# Side-chain substitutions at the interface of a 71-residue minibinder and a haloarchaeal bifunctional nuclease family protein

## The starting design and how it sits

The target is a bifunctional nuclease family protein from Halobacteriales, possibly one domain of a longer chain. The structures and outcomes below are all computed; none is measured.

Target sequence: MDVTIDAVRVAVTDEGPQPIVVLAPDDDEDVLPIFIRLEEGVSIARGMEAEDIGRPLTHDLLLDVMEELGGRVERVVVSELSNHTYIAELHVQTPRGETVIDARPSDSLALAARTGANVEVAEEVFEDGRQSRAQFDDLQDIRDVAEIGP

Starting binder sequence: SWTEEQIERVAKLIADHEPGFPEEELREYLEAFRDGKDAGVLRRIREYIAKLTKPIDARAFELLFKILAAL

Predicted complex (target, then binder):
Amino acid sequence: MDVTIDAVRVAVTDEGPQPIVVLAPDDDEDVLPIFIRLEEGVSIARGMEAEDIGRPLTHDLLLDVMEELGGRVERVVVSELSNHTYIAELHVQTPRGETVIDARPSDSLALAARTGANVEVAEEVFEDGRQSRAQFDDLQDIRDVAEIGP
Amino acid sequence: SWTEEQIERVAKLIADHEPGFPEEELREYLEAFRDGKDAGVLRRIREYIAKLTKPIDARAFELLFKILAAL
Repeated sequence: MDVTIDAVRVAVTDEGPQPIVVLAPDDDEDVLPIFIRLEEGVSIARGMEAEDIGRPLTHDLLLDVMEELGGRVERVVVSELSNHTYIAELHVQTPRGETVIDARPSDSLALAARTGANVEVAEEVFEDGRQSRAQFDDLQDIRDVAEIGP
Repeated sequence: SWTEEQIERVAKLIADHEPGFPEEELREYLEAFRDGKDAGVLRRIREYIAKLTKPIDARAFELLFKILAAL
């Protein structure tokens, strides 16, 4: 099912700030929250910015190398939830054809945010992980609580 | 297969981003990887990745090399 990166939110917990990337389908009360680390959330948020900000991150380098060698991100699929861990598929168009690379959701979403590539969630994964959008709408945006650029 | 110019540009992109990463060793790795050869250079590259202090950077470099294998 098609989703968008709605926001990177931060929940305050007894153990400190907990970043959450929120994947939202169109016209649904529910979202898929994915719990990530702070630096991963910062990279995704930087990818969502309309303009380049600050020093290039390693995800920016990755895309520059891929493009130099004729590769392009086609789409990202959050395809599996196993042992409380989400797995993503990075679908890449290459000069030799399409290929699929397993990656962390945070890395894949950082690339999708930068390229505007479509983001999908497998139906079973969404059904298993879906939560009410209302649980996340009042959380702070990572851009308000962390420096994402210079 | 990758051209010599592409290998040179990629090695420069990586070295400019991570100045501690030696450009000539990157070229040797990329040439070996293109040619399907065994990589004493790969051991040195992995040693560099192990010196990265941020887990996000190490994971992104590991993903980069997985993508290189696909290109």

The binder lays two helices, its first and its fourth, against the target. Helix 1 runs along target residues Leu61, Val65, Glu68 and Leu69, with binder His17 near the target's Pro56 and Leu57. Helix 4 places binder Phe61, Leu63, Leu64 and Ile67 over an apolar surface that includes target Leu61, Leu62, Val65, Met66 and Ile101. Around this surface lie charged target residues: Glu39, Glu40, Arg104 and Asp107. Each variant is compared with the parent sequence, the best design so far, and its mutations are carried forward only if it ranks better.

## Helix 1, helix 4 and the loop before it

The first variant combines H17R, L64Q and L71V, and it ranks worse than the parent sequence. Binder His17 hydrogen-bonds to the backbone of target Pro56 and Leu57; Arg17 loses those bonds and gains a salt bridge with target Asp64. Gln64 still touches target Leu62 and Val65, and Val71 keeps all the contacts of Leu71. A polar Gln over apolar residues may be part of the problem, but the three mutations are not separated.

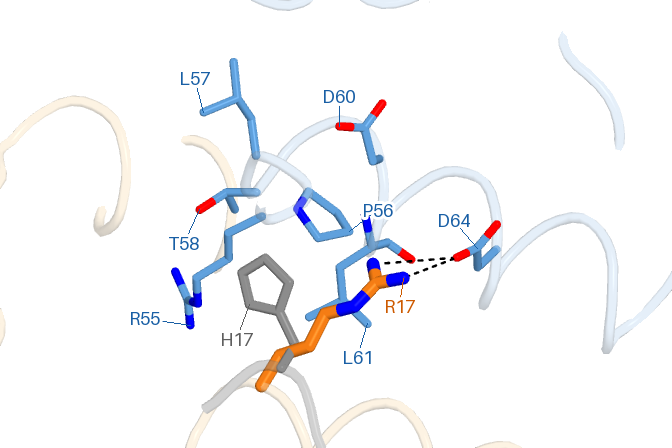
Close-up of H17R, with the old side chain in gray, the new one in orange and target residues, including Pro56, Leu57, Leu61 and Asp64, in blue. In every panel, a dashed line is a polar contact in that particular model; the text follows the consensus of the predictions, so the two can differ.

The next variant carries K54N and A60V. It is favored by the calculation and becomes the parent sequence. In the loop before helix 4, Lys54 rests against target Glu39, whereas Asn54 hydrogen-bonds to it. On helix 4, Ala60 touches only target Thr58, and the larger Val60 also reaches His59. Binder Arg59 gains a salt bridge with target Asp107. The extra apolar bulk at position 60 plausibly helps, though K54N may contribute as much.

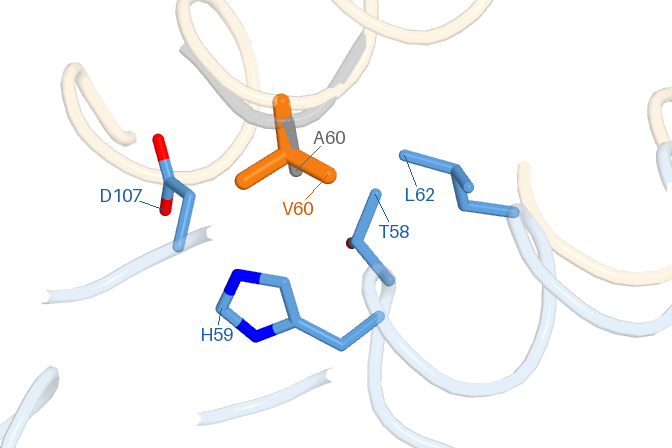
Close-up of A60V beside target residues Thr58, His59, Leu62 and Asp107.

L64M, tested alone, ranks better and is carried forward. Leu64 sits mid-helix against target Leu62 and Val65; Met64 keeps both and adds target Leu61. Nearby, binder Val60 gains contact with target Leu62 and binder Ile67 with target Leu90, while binder Gln6 and Leu13 each lose one contact. A long, apolar side chain appears to suit this greasy patch.

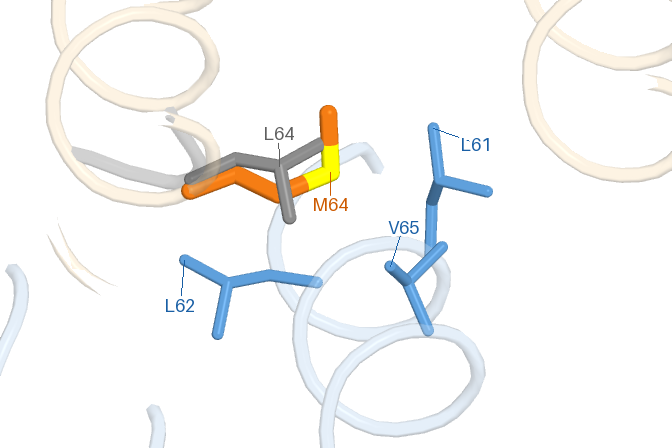
Close-up of L64M over target residues Leu61, Leu62 and Val65.

F61N is also a single mutation, and the calculation strongly disfavors it. Phe61 packs against target Thr58 and Leu61, between the two binder helices' contact areas. Asn61 keeps only a slight touch on Thr58. Other contacts go too: binder Ile14 leaves target Val65, Asn54 loses its hydrogen bond to Glu39, and Arg59 loses its salt bridge with Asp107. The likely reason is that a small polar group replaces a large aromatic one on an apolar surface.

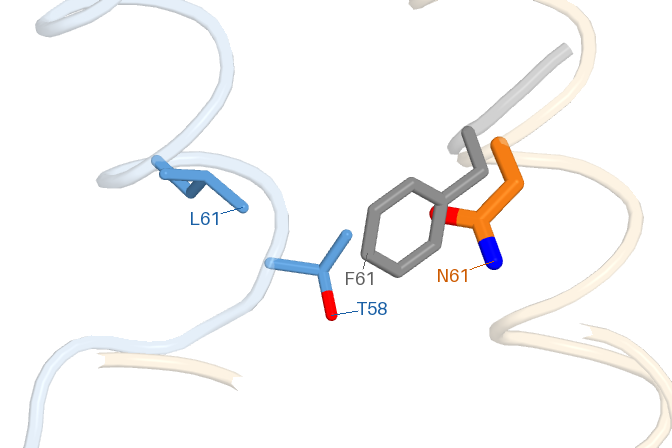
Close-up of F61N beside target residues Thr58 and Leu61.

## The charged edge of helix 4

D57S and R59M together make a variant that is less likely to bind, by the model. Asp57 hydrogen-bonds to target Thr58 but lies near the like-charged Glu39; Ser57 keeps the bond and removes the repulsion. Arg59 forms salt bridges with target Glu40 and Asp107, and Met59 keeps only the packing on Arg104. The lost charge pairing is the likelier cause, although the pair is not tested separately.

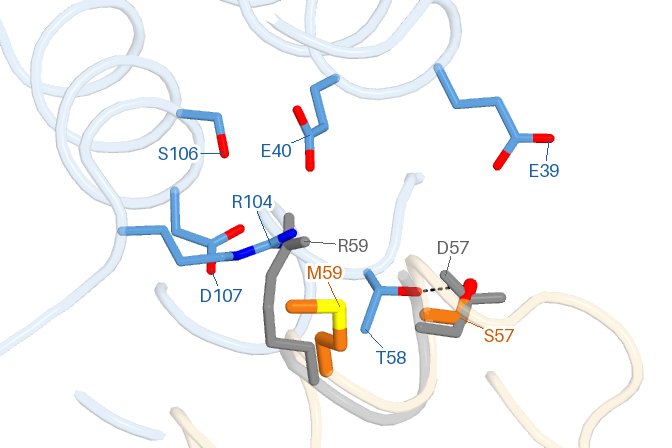
Close-up of D57S and R59M among target residues Glu39, Glu40, Thr58, Arg104 and Asp107.

The variant with D57I and I67V ranks worse. Ile57 gives up the hydrogen bond to target Thr58 and hardly meets that residue. Further along helix 4, Ile67 packs on target Leu62, Met66, Leu90 and Ile101, and Val67 retains only Met66 and Ile101. The smaller side chain may leave the apolar surface less well covered, but the loss at position 57 could matter as well.

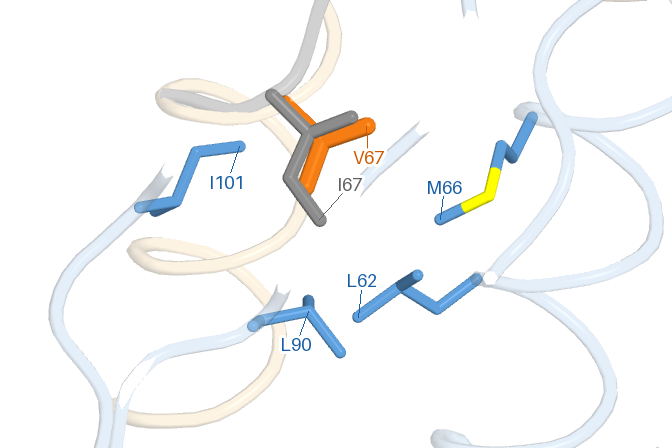
Close-up of I67V with target residues Leu62, Met66, Leu90 and Ile101.

L13V, R59K and L63K come together, and the modelled interaction gets much weaker. On helix 1, Val13 makes only marginal contact with the target. Lys59 forms neither of Arg59's salt bridges and sits near the like-charged target Arg37. Leu63 packs on target Leu62 and Ala103; Lys63 trades this for a hydrogen bond to the backbone of Asp102, while binder Lys66 loses its own bond there. Placing a charge where Leu63 was buried against apolar residues is a plausible cost, but the blame cannot be divided.

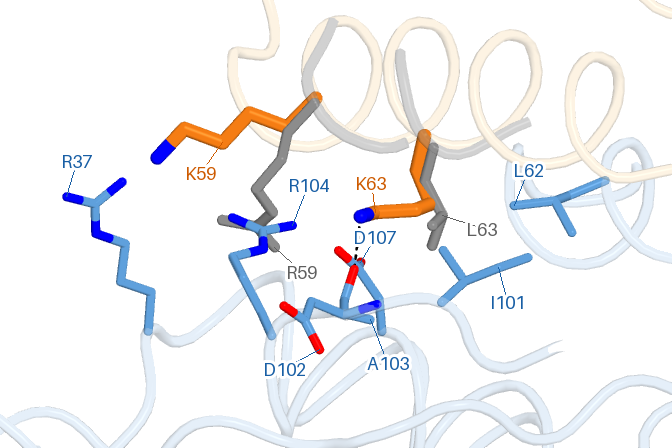
Close-up of R59K and L63K near target residues Arg37, Leu62, Asp102, Ala103 and Asp107.

## Helix 1 and the N-terminal loop

V10A, D57I and F61M give a variant that ranks about level with the parent sequence, which therefore stays in place. Ala10 keeps target Leu69 but loses Val65 and Glu68. Ile57 again lacks the hydrogen bond to target Thr58, and Met61 holds Thr58 without Leu61. Meanwhile binder Trp2 gains a hydrogen bond to the backbone of target Leu69, and binder Leu13 and Leu68 each gain an apolar contact. These gains may offset the losses, but the contacts do not settle it.

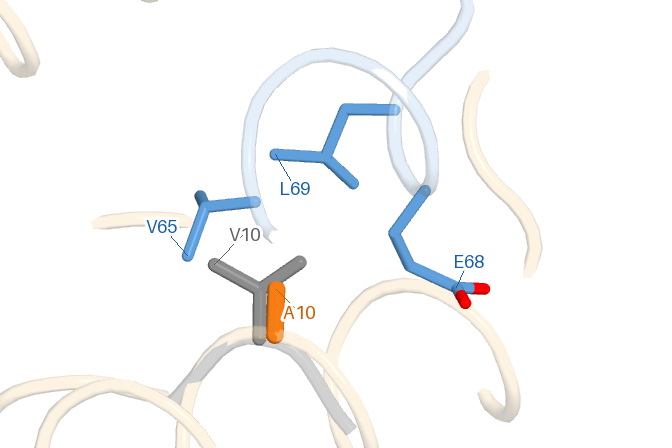
Close-up of V10A facing target residues Val65, Glu68 and Leu69.

W2F and Q6K, both near the binder's N-terminus, leave the predicted ranking essentially unchanged. Phe2 packs on target Leu69 just as Trp2 does, one aromatic ring standing in for another. Gln6 hydrogen-bonds to the backbone of target Glu68; Lys6 loses that bond and makes only faint contact with Glu68 and Leu69. Nothing in the contacts shows clearly why this loss goes unpunished.

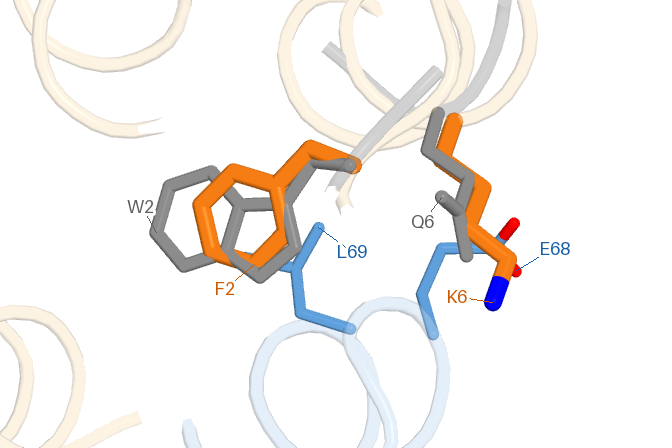
Close-up of W2F and Q6K near target residues Glu68 and Leu69.

H17Y, D57K and K66R together are favored by the calculation, and all three enter the parent sequence. At the end of helix 1, Tyr17 packs on target Pro56, Leu57, Thr58 and Leu61, and hydrogen-bonds to Thr58 and to the backbone of Pro56 and Thr58. Lys57 loses the bond to Thr58 but no longer sets a negative charge near target Glu39. Arg66 keeps the hydrogen bond to the backbone of Asp102 without packing on Ile101. The broad contact of an aromatic Tyr17 may help most, yet the variant does not isolate it.

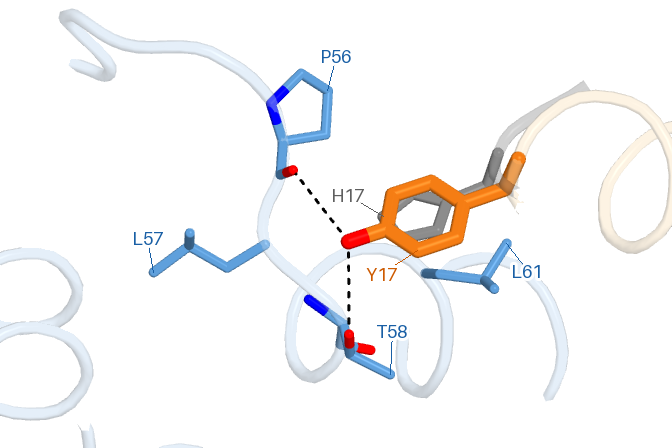
Close-up of H17Y with target residues Pro56, Leu57, Thr58 and Leu61.

## The apolar surface under helix 4

R9V and M64Y make a variant that ranks far worse. Arg9, on helix 1, has a salt bridge with target Glu68; Val9 merely packs on that residue. Tyr64 holds target Leu62 and Val65 but loses Leu61, and binder Ile67 loses Leu90. Losing a charge pair and fitting a bulky ring into a space that suits Met could each hurt, and their shares are unknown.

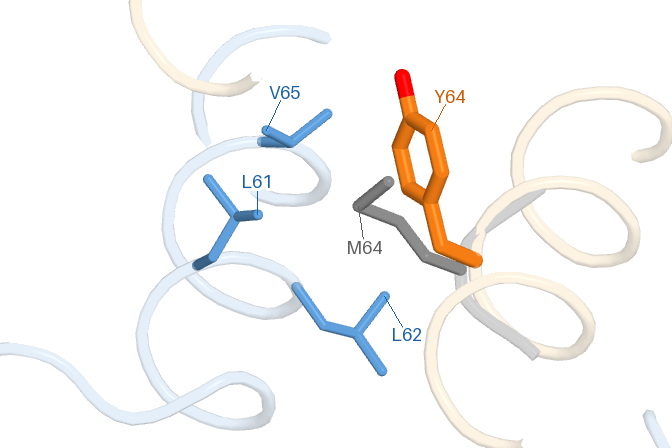
Close-up of M64Y over target residues Leu61, Leu62 and Val65.

With I56F and V60F, the variant is strongly disfavored by the calculation. Ile56 packs on target Arg37, Glu39 and Glu40, and Phe56 keeps only Arg37. Phe60 gains target Leu61 and Leu62 but gives up His59. Binder Tyr17 also loses its hydrogen bonds to Thr58, both side chain and backbone. Two large rings are probably too bulky for this stretch, even though one of them finds new apolar contacts.

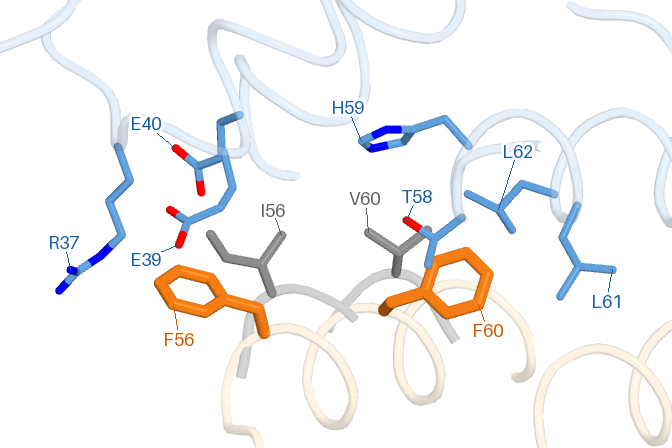
Close-up of I56F and V60F among target residues Arg37, Glu39, Glu40, Thr58, His59, Leu61 and Leu62.

I67V on its own ranks worse against the current parent sequence. As before, Val67 keeps target Met66 and Ile101 and loses Leu62 and Leu90. Small gains by binder Arg9, Leu13 and Leu71 do not compensate. Here the change is isolated, so the shorter side chain itself is the probable cause.

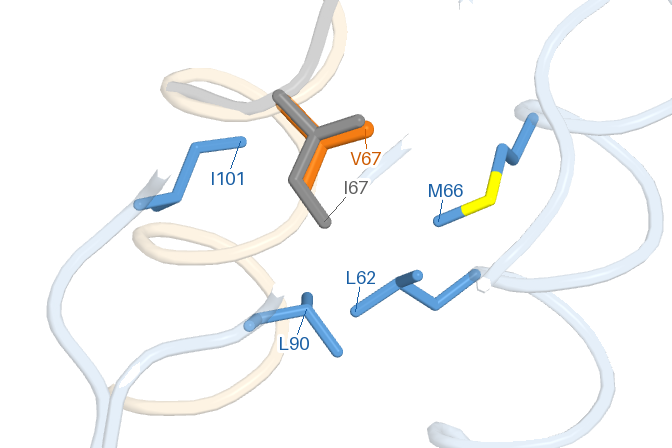
Close-up of I67V beside target residues Leu62, Met66, Leu90 and Ile101.

V60M, also alone, is less likely to bind, by the model. Met60 packs on target Thr58 and His59 exactly as Val60 does, and the only recorded loss is the contact between binder Leu68 and target Leu69. The contacts therefore explain little; the longer side chain may simply fit less well.

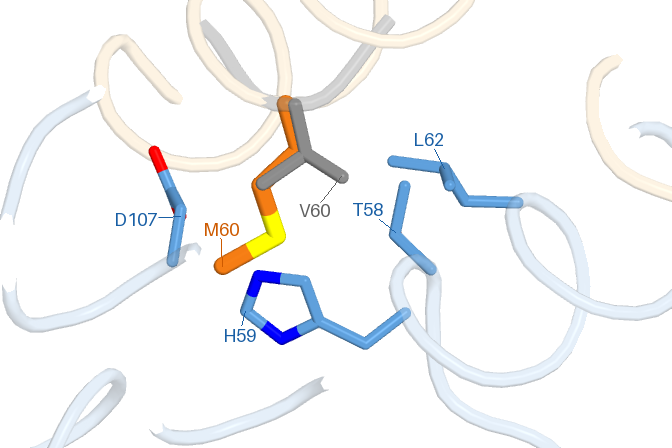
Close-up of V60M near target residues Thr58, His59, Leu62 and Asp107.

## Both helices revisited

I14N, in the middle of helix 1, is disfavored by the calculation. Ile14 packs on target Val65, while Asn14 has only a weak brush with Leu61. Binder Tyr17 loses target Leu57 and its hydrogen bonds to Thr58. A polar side chain facing apolar residues is a likely reason.

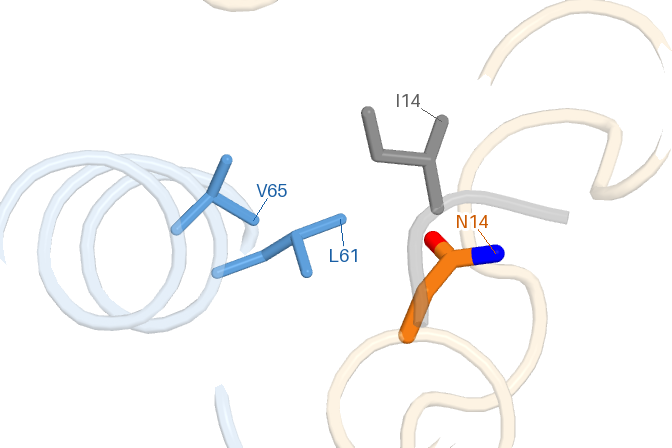
Close-up of I14N beside target residues Leu61 and Val65.

I56Y and L68E together rank worse. Tyr56 keeps target Glu39 and Glu40, and gains packing and a hydrogen bond with His59, but loses Arg37. Near the end of helix 4, Leu68 packs on target Val65 and Leu69; the binder's new Glu68 keeps only Val65. A negative charge in this apolar spot may outweigh the gains at position 56, though the two effects are not separated.

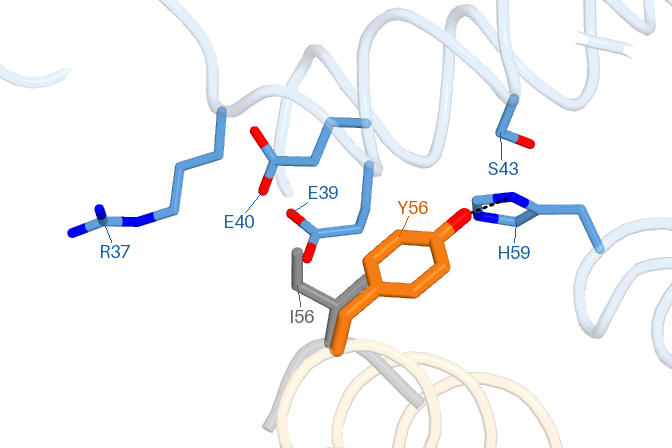
Close-up of I56Y among target residues Arg37, Glu39, Glu40 and His59.

Y17F leaves the predicted ranking about where it was, so Tyr17 stays. Phe17 packs on the same four target residues, Pro56, Leu57, Thr58 and Leu61, but forms none of Tyr17's hydrogen bonds. The shared aromatic packing may therefore matter more here than the hydroxyl group.

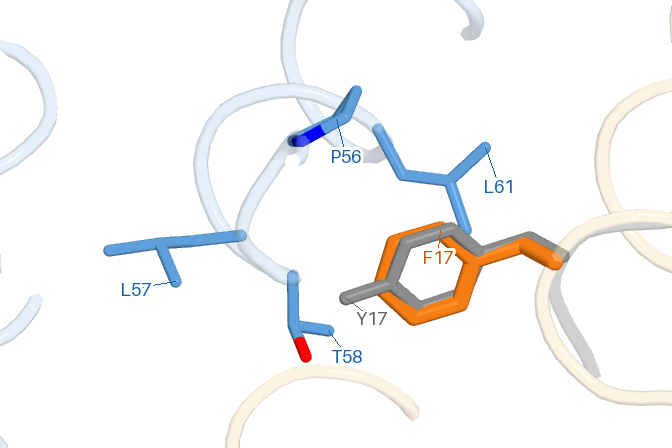
Close-up of Y17F with target residues Pro56, Leu57, Thr58 and Leu61.

With I67Y, the modelled interaction gets weaker. Tyr67 keeps target Met66 and Ile101 and adds Val92 and Thr99, but loses Leu62 and Leu90. Binder Leu68 also loses both its contacts, with Val65 and Leu69. A large, partly polar ring probably fits this apolar site less well than Ile.

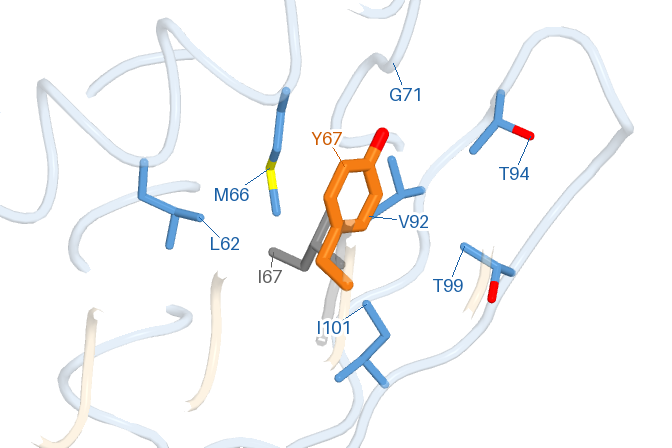
Close-up of I67Y among target residues Leu62, Met66, Val92, Thr99 and Ile101.

## The final design

The parent sequence now stands as the overall best. It differs from the starting design by H17Y, K54N, D57K, A60V, L64M and K66R, and the calculation ranks it far better, with a confidently predicted interface.

Final binder sequence: SWTEEQIERVAKLIADYEPGFPEEELREYLEAFRDGKDAGVLRRIREYIAKLTNPIKARVFELMFRILAAL

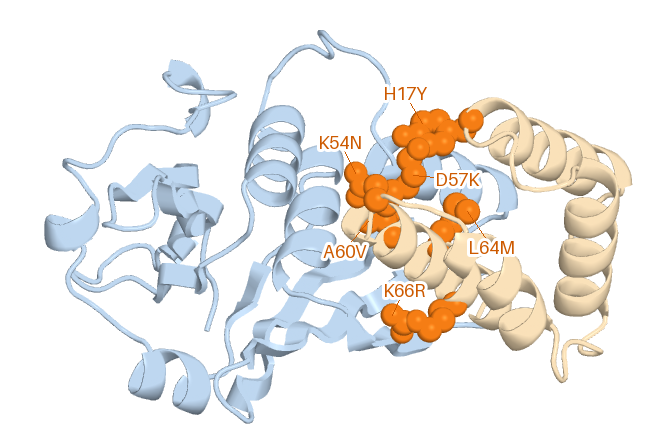
The whole final complex, with the target in pale blue, the binder in pale orange and the side chains that differ from the start as orange spheres.

## What this target wants from a binder

The predictions favor an apolar core on helix 4, set against target Leu61, Leu62, Val65, Met66, Leu90 and Ile101. Position 67 calls for Ile: Val and Tyr each rank worse alone. Position 64 favors Met over Leu, while Gln and Tyr appear only in losing combinations. Position 61 should not be a small polar residue; Phe serves well, and Met is tolerated in one mixed variant. Position 60 favors Val, since Met alone ranks worse and Phe fails alongside I56F. Leu63 and Leu68 are best left apolar, although their charged replacements are tested only in company.

On helix 1, position 14 wants an apolar residue such as Ile, and position 17 an aromatic one. Tyr and Phe are equivalent there by the model, so the hydrogen bonds of Tyr look optional.

Around the core, the predictions favor matching the target's charges: Arg59 with Glu40 and Asp107, and Arg9 with Glu68. Every variant that replaces either Arg ranks worse, but always with other mutations present. Asn54 and Arg66 also arrive in company, so their own value is uncertain. Position 57 is unresolved, as Lys, Ser and Ile all come with other changes. Positions 2 and 6 seem tolerant, at least to Phe and Lys together.

What the predictions advise against is polar or charged groups facing the apolar core, and side chains that are too short or too bulky for their site. New contacts alone are a poor guide: several variants gain them and still rank worse.